# An antibody Fv against a Hahella YwqK family antitoxin

A lone tryptophan sits on a strand beside a glycine-rich loop at this site on the YwqK family antitoxin of Hahella sp. KA22. All structures and outcomes described here were computed, not measured.

Target sequence: MRKGSAMSQIDESLLEFNDDDLLVFEGKPYTGETFLNYAGGNIKRAMSYDNGLPSGCCKEWYESGQLKREWLAVRSQGASEEKQYYENGVTLSIRLTEHNIETSYEKYNESGELVEQRKLEANSPMAKVLERMRNVHA

Starting Fv: VH: EVQLVESGGGLVQPGGSLKLSCAASGFSLTYTVIHWVRQASGKGLEWVGRIKAKMANAATAYAASMRGRLTISRDDSKNTAFLQMNSLKSDDTAMYYCVIPGDSSTFQWGQGTLVTVSS VL: DIVMTQSPLSLSVTPGEPASISCRSSQSLLDDDGKTRLEWYLQKPGQSPQPLIYLASKRASGVPDRFSGSGSGTDFTLKIIRVEAEDAGTYYCMQSLDDTLTFGQGTRLEIK

A model of the two together, with the target as the first chain:
């Protein structure tokens, strides 16, 4: 049974960001889920917030109702995955990040064939930064 | 195969009630606004109401001429929307369609279900 | 409330001749995303409406190129270059700018 359903689904168009870029509801940083509609009424985006910052499972849809994007919003040290899709449901891209550093990226065409790939190179400056951040925050 | 099918129409006396269904197969209604549109024989198309996704609090809106007599609802576990009609009048006799946004900024229509209000 | 007005309401055309149907909205149908939210439908007897034109000017899948849509803002036109017998039916414009749908009165096209 979910305790958050009474307070967890609010129309994001009714909220504002404050000067610190925190989403605010009734004068306080918002914790809970939001939705946003296209003008025609279909769901456009669903977000999870913790103290006014995106945190948790987030999704975005095409106007047709098909899934466009899904990602895990993380505050700082977590690993995150973002997937994007073409409107026909075929994967468009997969991006992995850790400590806000991209560790891999794959892009596909509409036939499902890989057309672009990036991986964080071992011994690159950013790979060394990532290793330091893992060790310091571990 | 993508299909949108209305059912529940039939003959009803004035003042009576009827509940229509709109069932989708081949795709999900979960994140979709669902409209009801009607057409009396030989007449034009008339919007009667809509319901938003449950995530958008299943918010409803109704045409002013129908307000107070209609209730639109949804059951996402059955992939179905409903139109409850009460206090029916003879001028409610019409074909009733459900209509949803589809691919490429177009709209998908069901085949319709006929409601006849006659003494 | 967005009011849609079509003219003419009835049209009788000899096969091979052009036809033109006008639709006017009470307010601009230009959406914030730059799309113009106007649709054209053909309804043949005993059938549900079928799409012809979306976003004011784009032909729906399977629609012959003798059909074209034009216009912006509040004034829109559907044209048929050379009418064929299969084009008989009632044509509707529809706005989808807000989370309601409203229709023109319909234009009945008869083939002589």
């Amino acid at each position: 049974m979910r305790k958050g359903s009474a307070m967890s689904q609010i129309d994001e168009s009714l909220l504002e960001f404050n000067d610190d870029d925190l989403l605010v509801f009734e004068g306080k940083p918002y914790t809970g889920e939001t939705f946003l509609n296209y003008a025609g009424g279909n769901i456009k985006r669903a977000m999870s917030y913790d103290n006014g910052l995106p945190s948790g499972c987030c999704k975005e849809w095409y106007e047709s109702g098909q899934l466009k994007r899904e990602w895990l919003a993380v505050r700082s040290q977590g690993a995150s995955e973002e997937k994007q899709y073409y409107e026909n449901g075929v994967t468009l891209s997969i991006r992995l990040t850790e400590h806000n550093i991209e560790t891999s990226y794959e892009k596909y065409n509409e036939s499902g064939e890989l057309v672009e790939q990036r991986k964080l190179e071992a011994n690159s400056p950013m790979a060394k930064v990532l290793e330091r951040m893992r060790n310091v925050h571990a | 195969e993508v299909q949108l099918v209305e059912s529940g129409g039939g003959l009803v006396q004035p003042g009576g009630s009827l509940k229509l269904s709109c069932a989708a197969s081949g795709f999900s209604l979960t994140y979709t606004v669902i409209h009801w549109v009607r057409q009396a024989s030989g007449k034009g198309l008339e919007w009667v109401g809509r319901i938003k996704a449950k995530m958008a609090n299943a918010a409803t809106a109704y045409a002013a001429s129908m307000r107070g007599r209609l209730t639109i609802s949804r059951d996402d576990s059955k992939n179905t929307a409903f139109l409850q009609m009460n206090s029916l009048k003879s001028d409610d006799t019409a074909m009733y369609y459900c209509v949803i946004p589809g691919d490429s900024s177009t709209f998908q229509w069901g085949q319709g279900t006929l409601v006849t209000v006659s003494s | 409330d967005i009011v849609m007005t079509q003219s003419p309401l009835s049209l009788s055309v000899t096969p091979g001749e052009p036809a033109s149907i006008s639709c006017r909205s009470s307010q601009s149908l230009l959406d914030d995303d730059g799309k113009t939210r106007l649709e054209w439908y053909l309804q043949k007897p005993g059938q549900s409406p079928q799409p012809l034109i979306y976003l004011a000017s784009k032909r729906a899948s399977g629609v012959p190129d003798r059909f074209s849509g034009s216009g912006s803002g509040t004034d829109f036109t559907l044209k048929i270059i050379r009418v064929e017998a299969e084009d008989a039916g009632t044509y509707y414009c529809m706005q989808s700018l807000d989370d309601t749908l409203t229709f023109g009165q319909g234009t009945r096209l008869e083939i002589k």

HC and LC mark the binder's heavy and light chains, each numbered sequentially; residues without a prefix belong to the target. Initially, CDR-H1 lay along Gly41 to Ile43 and against Trp61, CDR-H2 covered the hydrophobic strand surface, and LC Arg37 formed a salt bridge with Glu63.

## HC V33A

HC Val33, in CDR-H1, rested against Gly41 and hydrogen-bonded to Asn42 through its backbone. With alanine there, the complex was predicted to be more stable, and the edit was carried forward.

Alanine kept both contacts. HC His35 gained a hydrogen bond to the Gly40 backbone, HC Pro101 met Gly40 and HC Thr32 met Asn42, although contacts with Phe35 and Ala39 were lost. The smaller side chain probably let the target loop settle closer.

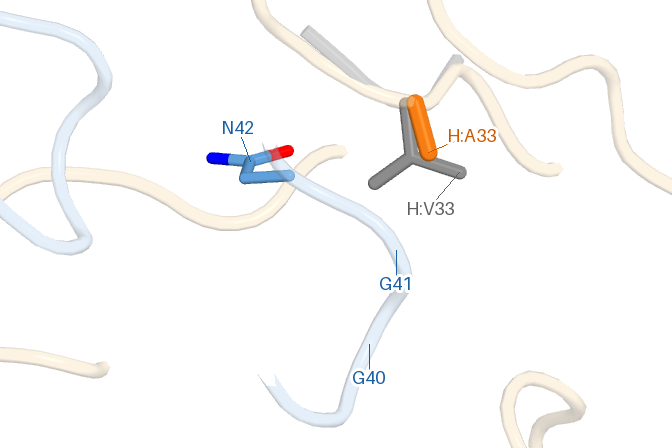
HC V33A beside Gly40, Gly41 and Asn42, with the old side chain gray, the new one orange and target residues blue. Throughout, dashed lines are the polar contacts of just the one model drawn; the text follows the consensus of the predictions, so the two can differ.

## HC K52G

HC Lys52, in CDR-H2, hydrogen-bonded to Asn37. The glycine mutant showed far poorer predicted binding than the best design so far. It could not be placed reliably, so any explanation is tentative, but glycine has no reach toward Asn37 and may have loosened the CDR.

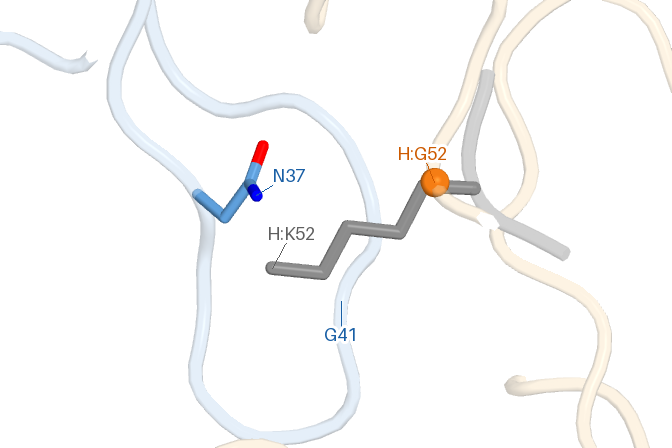
HC K52G with Asn37 and Gly41.

## HC A33K

HC Ala33 lay against Gly41, its backbone bonded to Asn42. The modelled effect of lysine was to reduce binding sharply. No dependable arrangement emerged; a long, charged side chain probably could not fit so near the target's backbone.

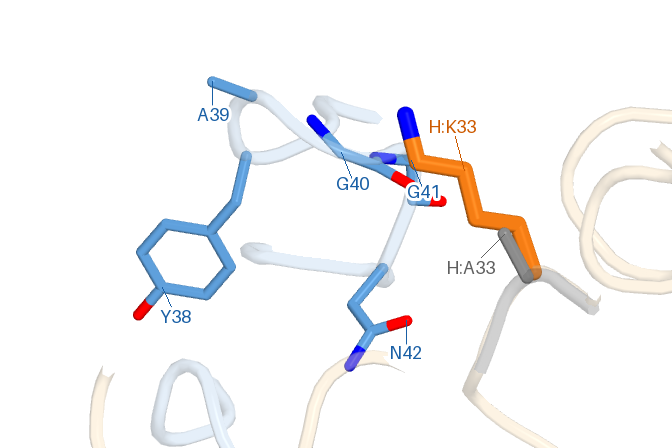
HC A33K laid onto the earlier design's pose, beside Tyr38 through Asn42.

## HC K52E and HC M55L

HC Lys52 bonded to Asn37, while HC Met55, also in CDR-H2, touched Ile43, Ala46 and Trp61. With both edits, the complex was expected to be far less stable. Its geometry was uncertain. Charge reversal and shortening at HC 52, or a poorly fitting branched leucine, could each have been responsible.

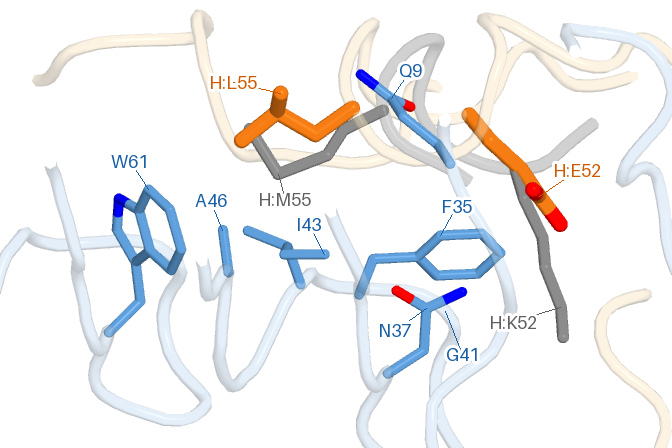
HC K52E and HC M55L with Asn37, Ile43, Ala46 and Trp61.

## HC H35Q

HC His35, in CDR-H1, hydrogen-bonded to the Gly40 backbone. The glutamine mutant showed poorer computed binding. Glutamine only grazed Gly40, and added packing between HC Lys52 and Asn37 did not compensate. The rigid histidine ring probably positioned its donor better than a flexible amide could.

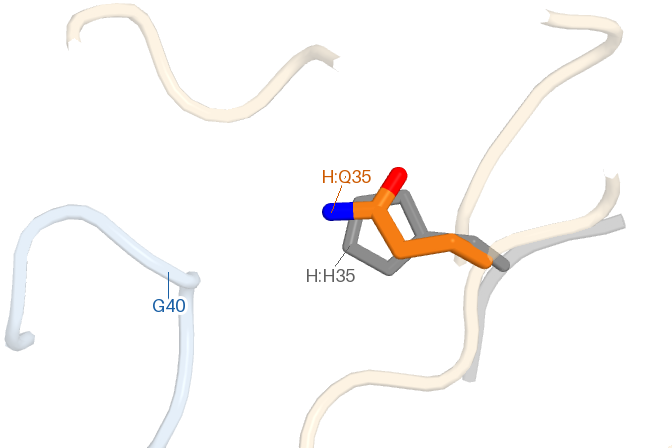
HC H35Q next to Gly40.

## HC T32L and HC D103E

HC Thr32, in CDR-H1, touched Asn42, and HC Asp103, in CDR-H3, sat near the like charge of Glu87. Together the edits were predicted to improve binding, and both joined HC V33A in the best design so far.

Leucine still touched Asn42, while glutamate pressed against Glu87 despite their shared charge. HC Lys52 gained packing with Asn37, and LC Asp33 no longer sat close to Glu63. Better packing or relief of that repulsion may have helped, but this mutant alone could not separate the edits.

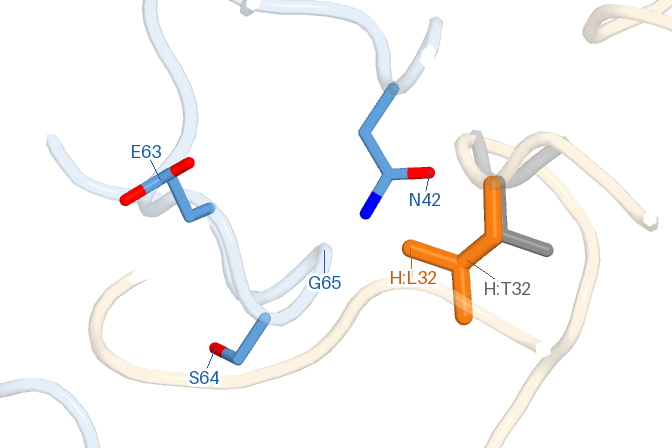
HC T32L with Asn42, Glu63, Ser64 and Gly65.

## HC A33V

This edit restored valine where HC Ala33 met Gly41 and Asn42. The complex was predicted to become less stable. Valine kept those contacts and HC Met55 regained Phe35, but HC His35 lost its bond to Gly40 and HC Lys52 let go of Asn37. Extra bulk here apparently held neighbouring residues away from their partners.

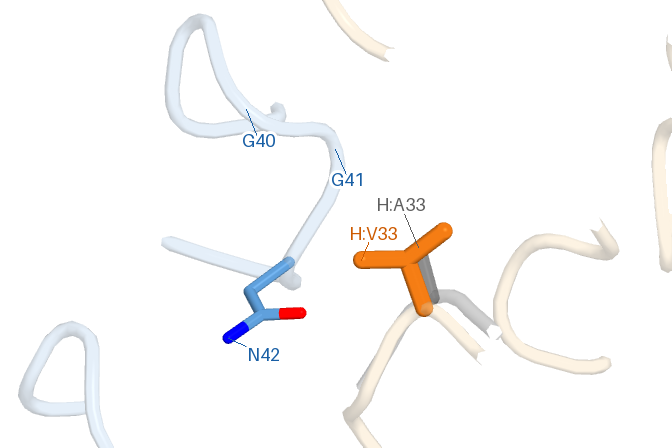
HC A33V beside Gly40, Gly41 and Asn42.

## HC Y31E

HC Tyr31, in CDR-H1, lay against Ile43 and Trp61 and paired its backbone with that of Ile43. The glutamate mutant showed much poorer modelled binding and had no trustworthy placement. Replacing an aromatic ring with a carboxylate probably sacrificed packing and put charge against a nonpolar surface.

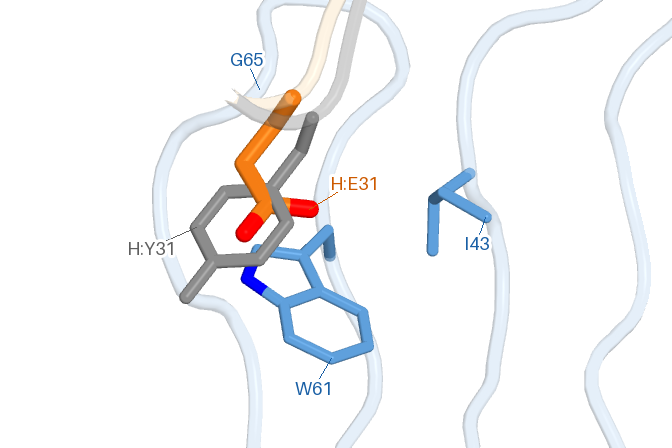
HC Y31E laid onto the earlier design's pose, with Ile43, Trp61 and Gly65.

## HC K52T and LC D99R

HC Lys52 touched and hydrogen-bonded to Asn37, while LC Asp99, in CDR-L3, bonded to the Gly40 backbone. The computed effect of the pair was to reduce binding.

Threonine merely brushed Gly41. Arginine formed a salt bridge with Asp11, touched Asn37 and Gly41, and made a backbone bond to Ala39. However, HC Ala53 left Ile43 and LC Ser96 lost its backbone bond to Gly40. The new contacts seemingly did not repay the disturbance along the loop, though neither edit could be blamed alone.

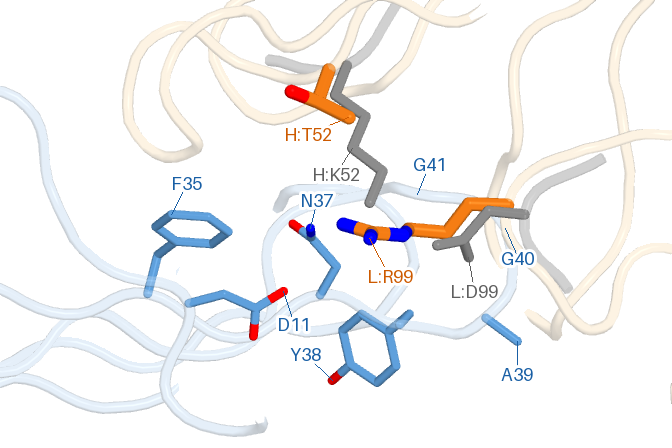
HC K52T and LC D99R with Asp11 and Asn37 through Gly41.

## HC K52Y

Here tyrosine alone replaced HC Lys52, the partner of Asn37. The complex was predicted to be about as stable as before, and lysine was retained. Tyrosine lay against Asn37 and Gly41 without the hydrogen bond, and LC Asp99 lost its bond to Gly40. This suggested that reach and packing at HC 52 mattered more than positive charge.

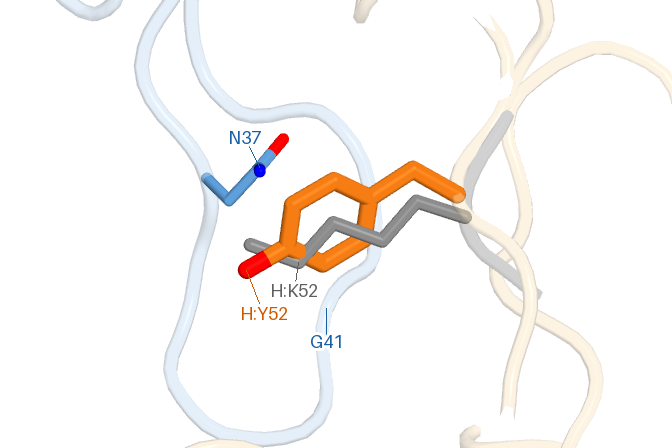
HC K52Y with Asn37 and Gly41.

## HC K52E and HC N57Y

In CDR-H2, HC Lys52 engaged Asn37 and HC Asn57 hydrogen-bonded to the Gln9 backbone. The double mutant showed far poorer predicted binding, with no reliable contacts to inspect. Both mutants containing HC K52E fared badly, casting suspicion on glutamate, but it was never tried alone, and the bulky tyrosine may also have interfered.

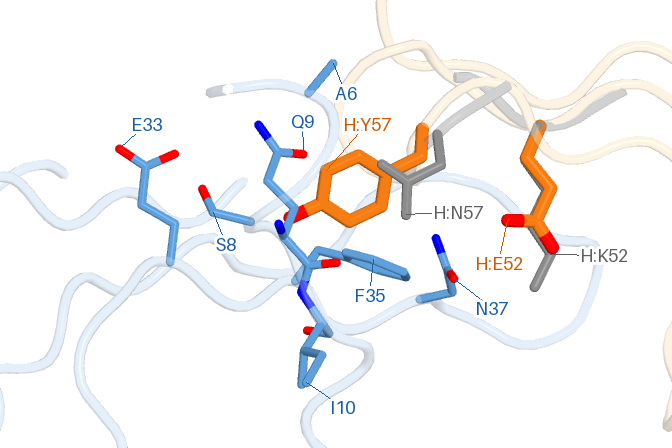
HC K52E and HC N57Y laid onto the earlier design's pose, near Ser8, Gln9, Phe35 and Asn37.

## HC M55R

HC Met55 nestled among Ile43, Ala46 and Trp61. Arginine was expected to reduce binding greatly relative to the best design so far. The mutant's position on the target remained unresolved. Burying a charged guanidinium group in this hydrophobic patch was probably too costly.

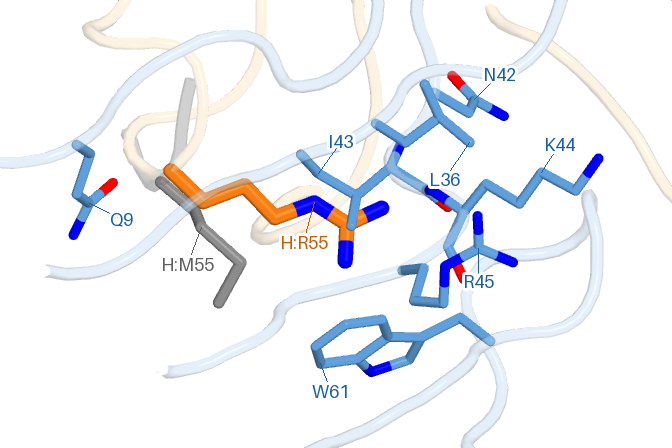
HC M55R laid onto the earlier design's pose, near Ile43, Lys44, Arg45 and Trp61.

## HC E103D

HC Glu103 pressed against the similarly charged Glu87. With aspartate restored, the complex was predicted to be more stable, and this became the best design so far.

Aspartate sat clear of Glu87 and only skimmed Glu63 and Ser64. HC Lys52 gained Gly41 and HC Met55 gained Phe35, while HC Pro101 lost packing with Asn42 and HC Ser105 lost a bond to Glu63. Reduced repulsion was a plausible cause. This design differed from the HC V33A mutant only by HC T32L, which pointed to leucine as the source of the earlier paired gain.

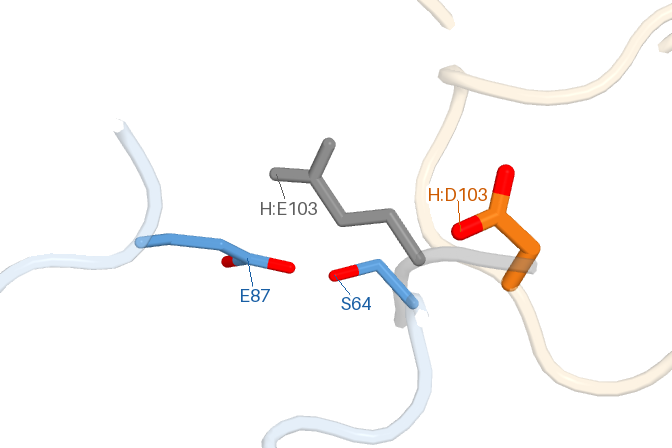
HC E103D with Ser64 and Glu87.

## HC G102K

HC Gly102, in CDR-H3, had only marginal contact with Glu63. The lysine mutant showed poorer modelled binding. Lysine scarcely reached Asn42 and Ser64. HC Pro101 and HC Ser105 recovered their contacts, but packing was lost between HC Tyr31 and Ile43, HC Lys52 and Gly41, and HC Met55 and Phe35. Accommodating a side chain here may have favored CDR-H3 contacts at the expense of the other HC loops.

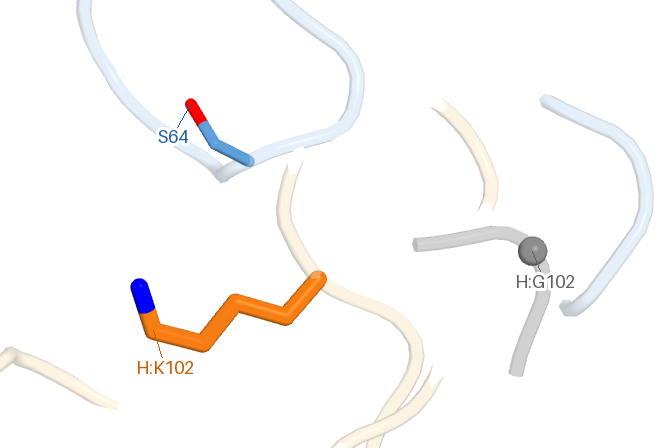
HC G102K near Ser64, with the old binder laid onto the new pose.

## HC L32R

HC Leu32 rested against Asn42. The predicted effect of arginine was a large loss of binding. It kept that contact and bonded to the Ser64 backbone, and CDR-H3 gained contacts with Asn42, Glu63 and Ser64, while HC Lys52 left Gly41 and HC Met55 left Phe35. These changes did not explain so large a drop; partial burial of the charge may have contributed.

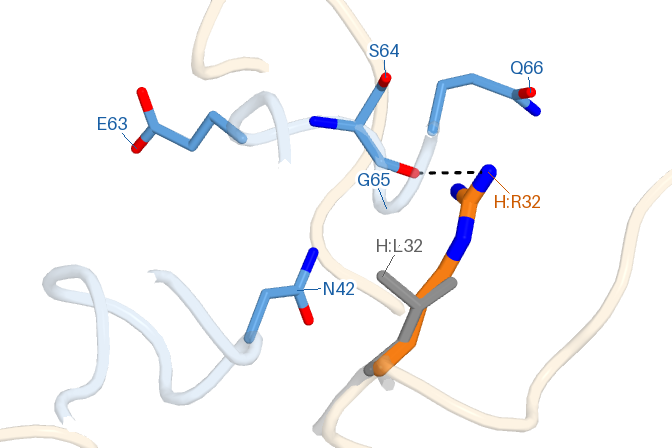
HC L32R with Asn42 and Glu63 through Gln66.

## HC A33S and HC G102L

HC Ala33 met Gly41 and Asn42, whereas HC Gly102 hardly reached Glu63. With both edits, the complex was computed to be far less stable. The binder shifted: serine had no consistent partner, leucine met Met126, and packing with Phe35, Gly40 and Gly41 disappeared. Either a hydroxyl against the loop or added bulk in CDR-H3 could have displaced it.

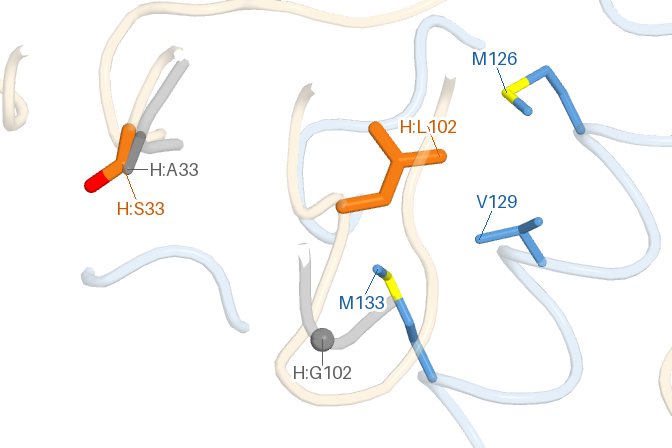
HC A33S and HC G102L with Met126, Val129 and Met133, the old binder laid onto the new pose.

## The final design: HC T32L and HC V33A

The best design overall was the one left by HC E103D. It differed from the start only by HC T32L and HC V33A, and was predicted to bind far better, with a confidently modelled interface.

Final Fv: VH: EVQLVESGGGLVQPGGSLKLSCAASGFSLTYLAIHWVRQASGKGLEWVGRIKAKMANAATAYAASMRGRLTISRDDSKNTAFLQMNSLKSDDTAMYYCVIPGDSSTFQWGQGTLVTVSS VL: DIVMTQSPLSLSVTPGEPASISCRSSQSLLDDDGKTRLEWYLQKPGQSPQPLIYLASKRASGVPDRFSGSGSGTDFTLKIIRVEAEDAGTYYCMQSLDDTLTFGQGTRLEIK

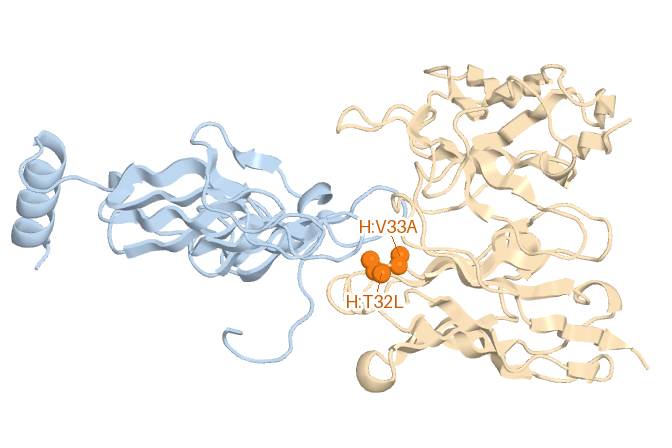
The whole final complex, with the target pale blue, the binder pale orange and the HC T32L and HC V33A side chains as orange spheres.

## What this target wants from a binder

The predictions favored a close fit around the loop from Ala39 to Ile43, whose glycines offer only backbone to grip. That meant a small alanine at HC 33, leucine at HC 32 against Asn42, and histidine at HC 35 bonded to Gly40. LC Ser96 and LC Asp99 also bonded to Gly40, while HC Asn57 held Ser8 and Gln9 and LC Arg37 paired with Glu63, though none of these was tested alone.

Over Ile43 and Trp61, the predictions favored aromatic or hydrophobic cover from HC Tyr31 and HC Met55. At HC 52 they preferred a side chain long enough to reach Asn37, either lysine or tyrosine.

They disfavored glutamate at HC 31, arginine at HC 32 or HC 55, and added bulk at HC 33 or HC Gly102. They also argued against lengthening the acid at HC 103 toward Glu87, or trading the fit on the loop and hydrophobic patch for new contacts at the rim.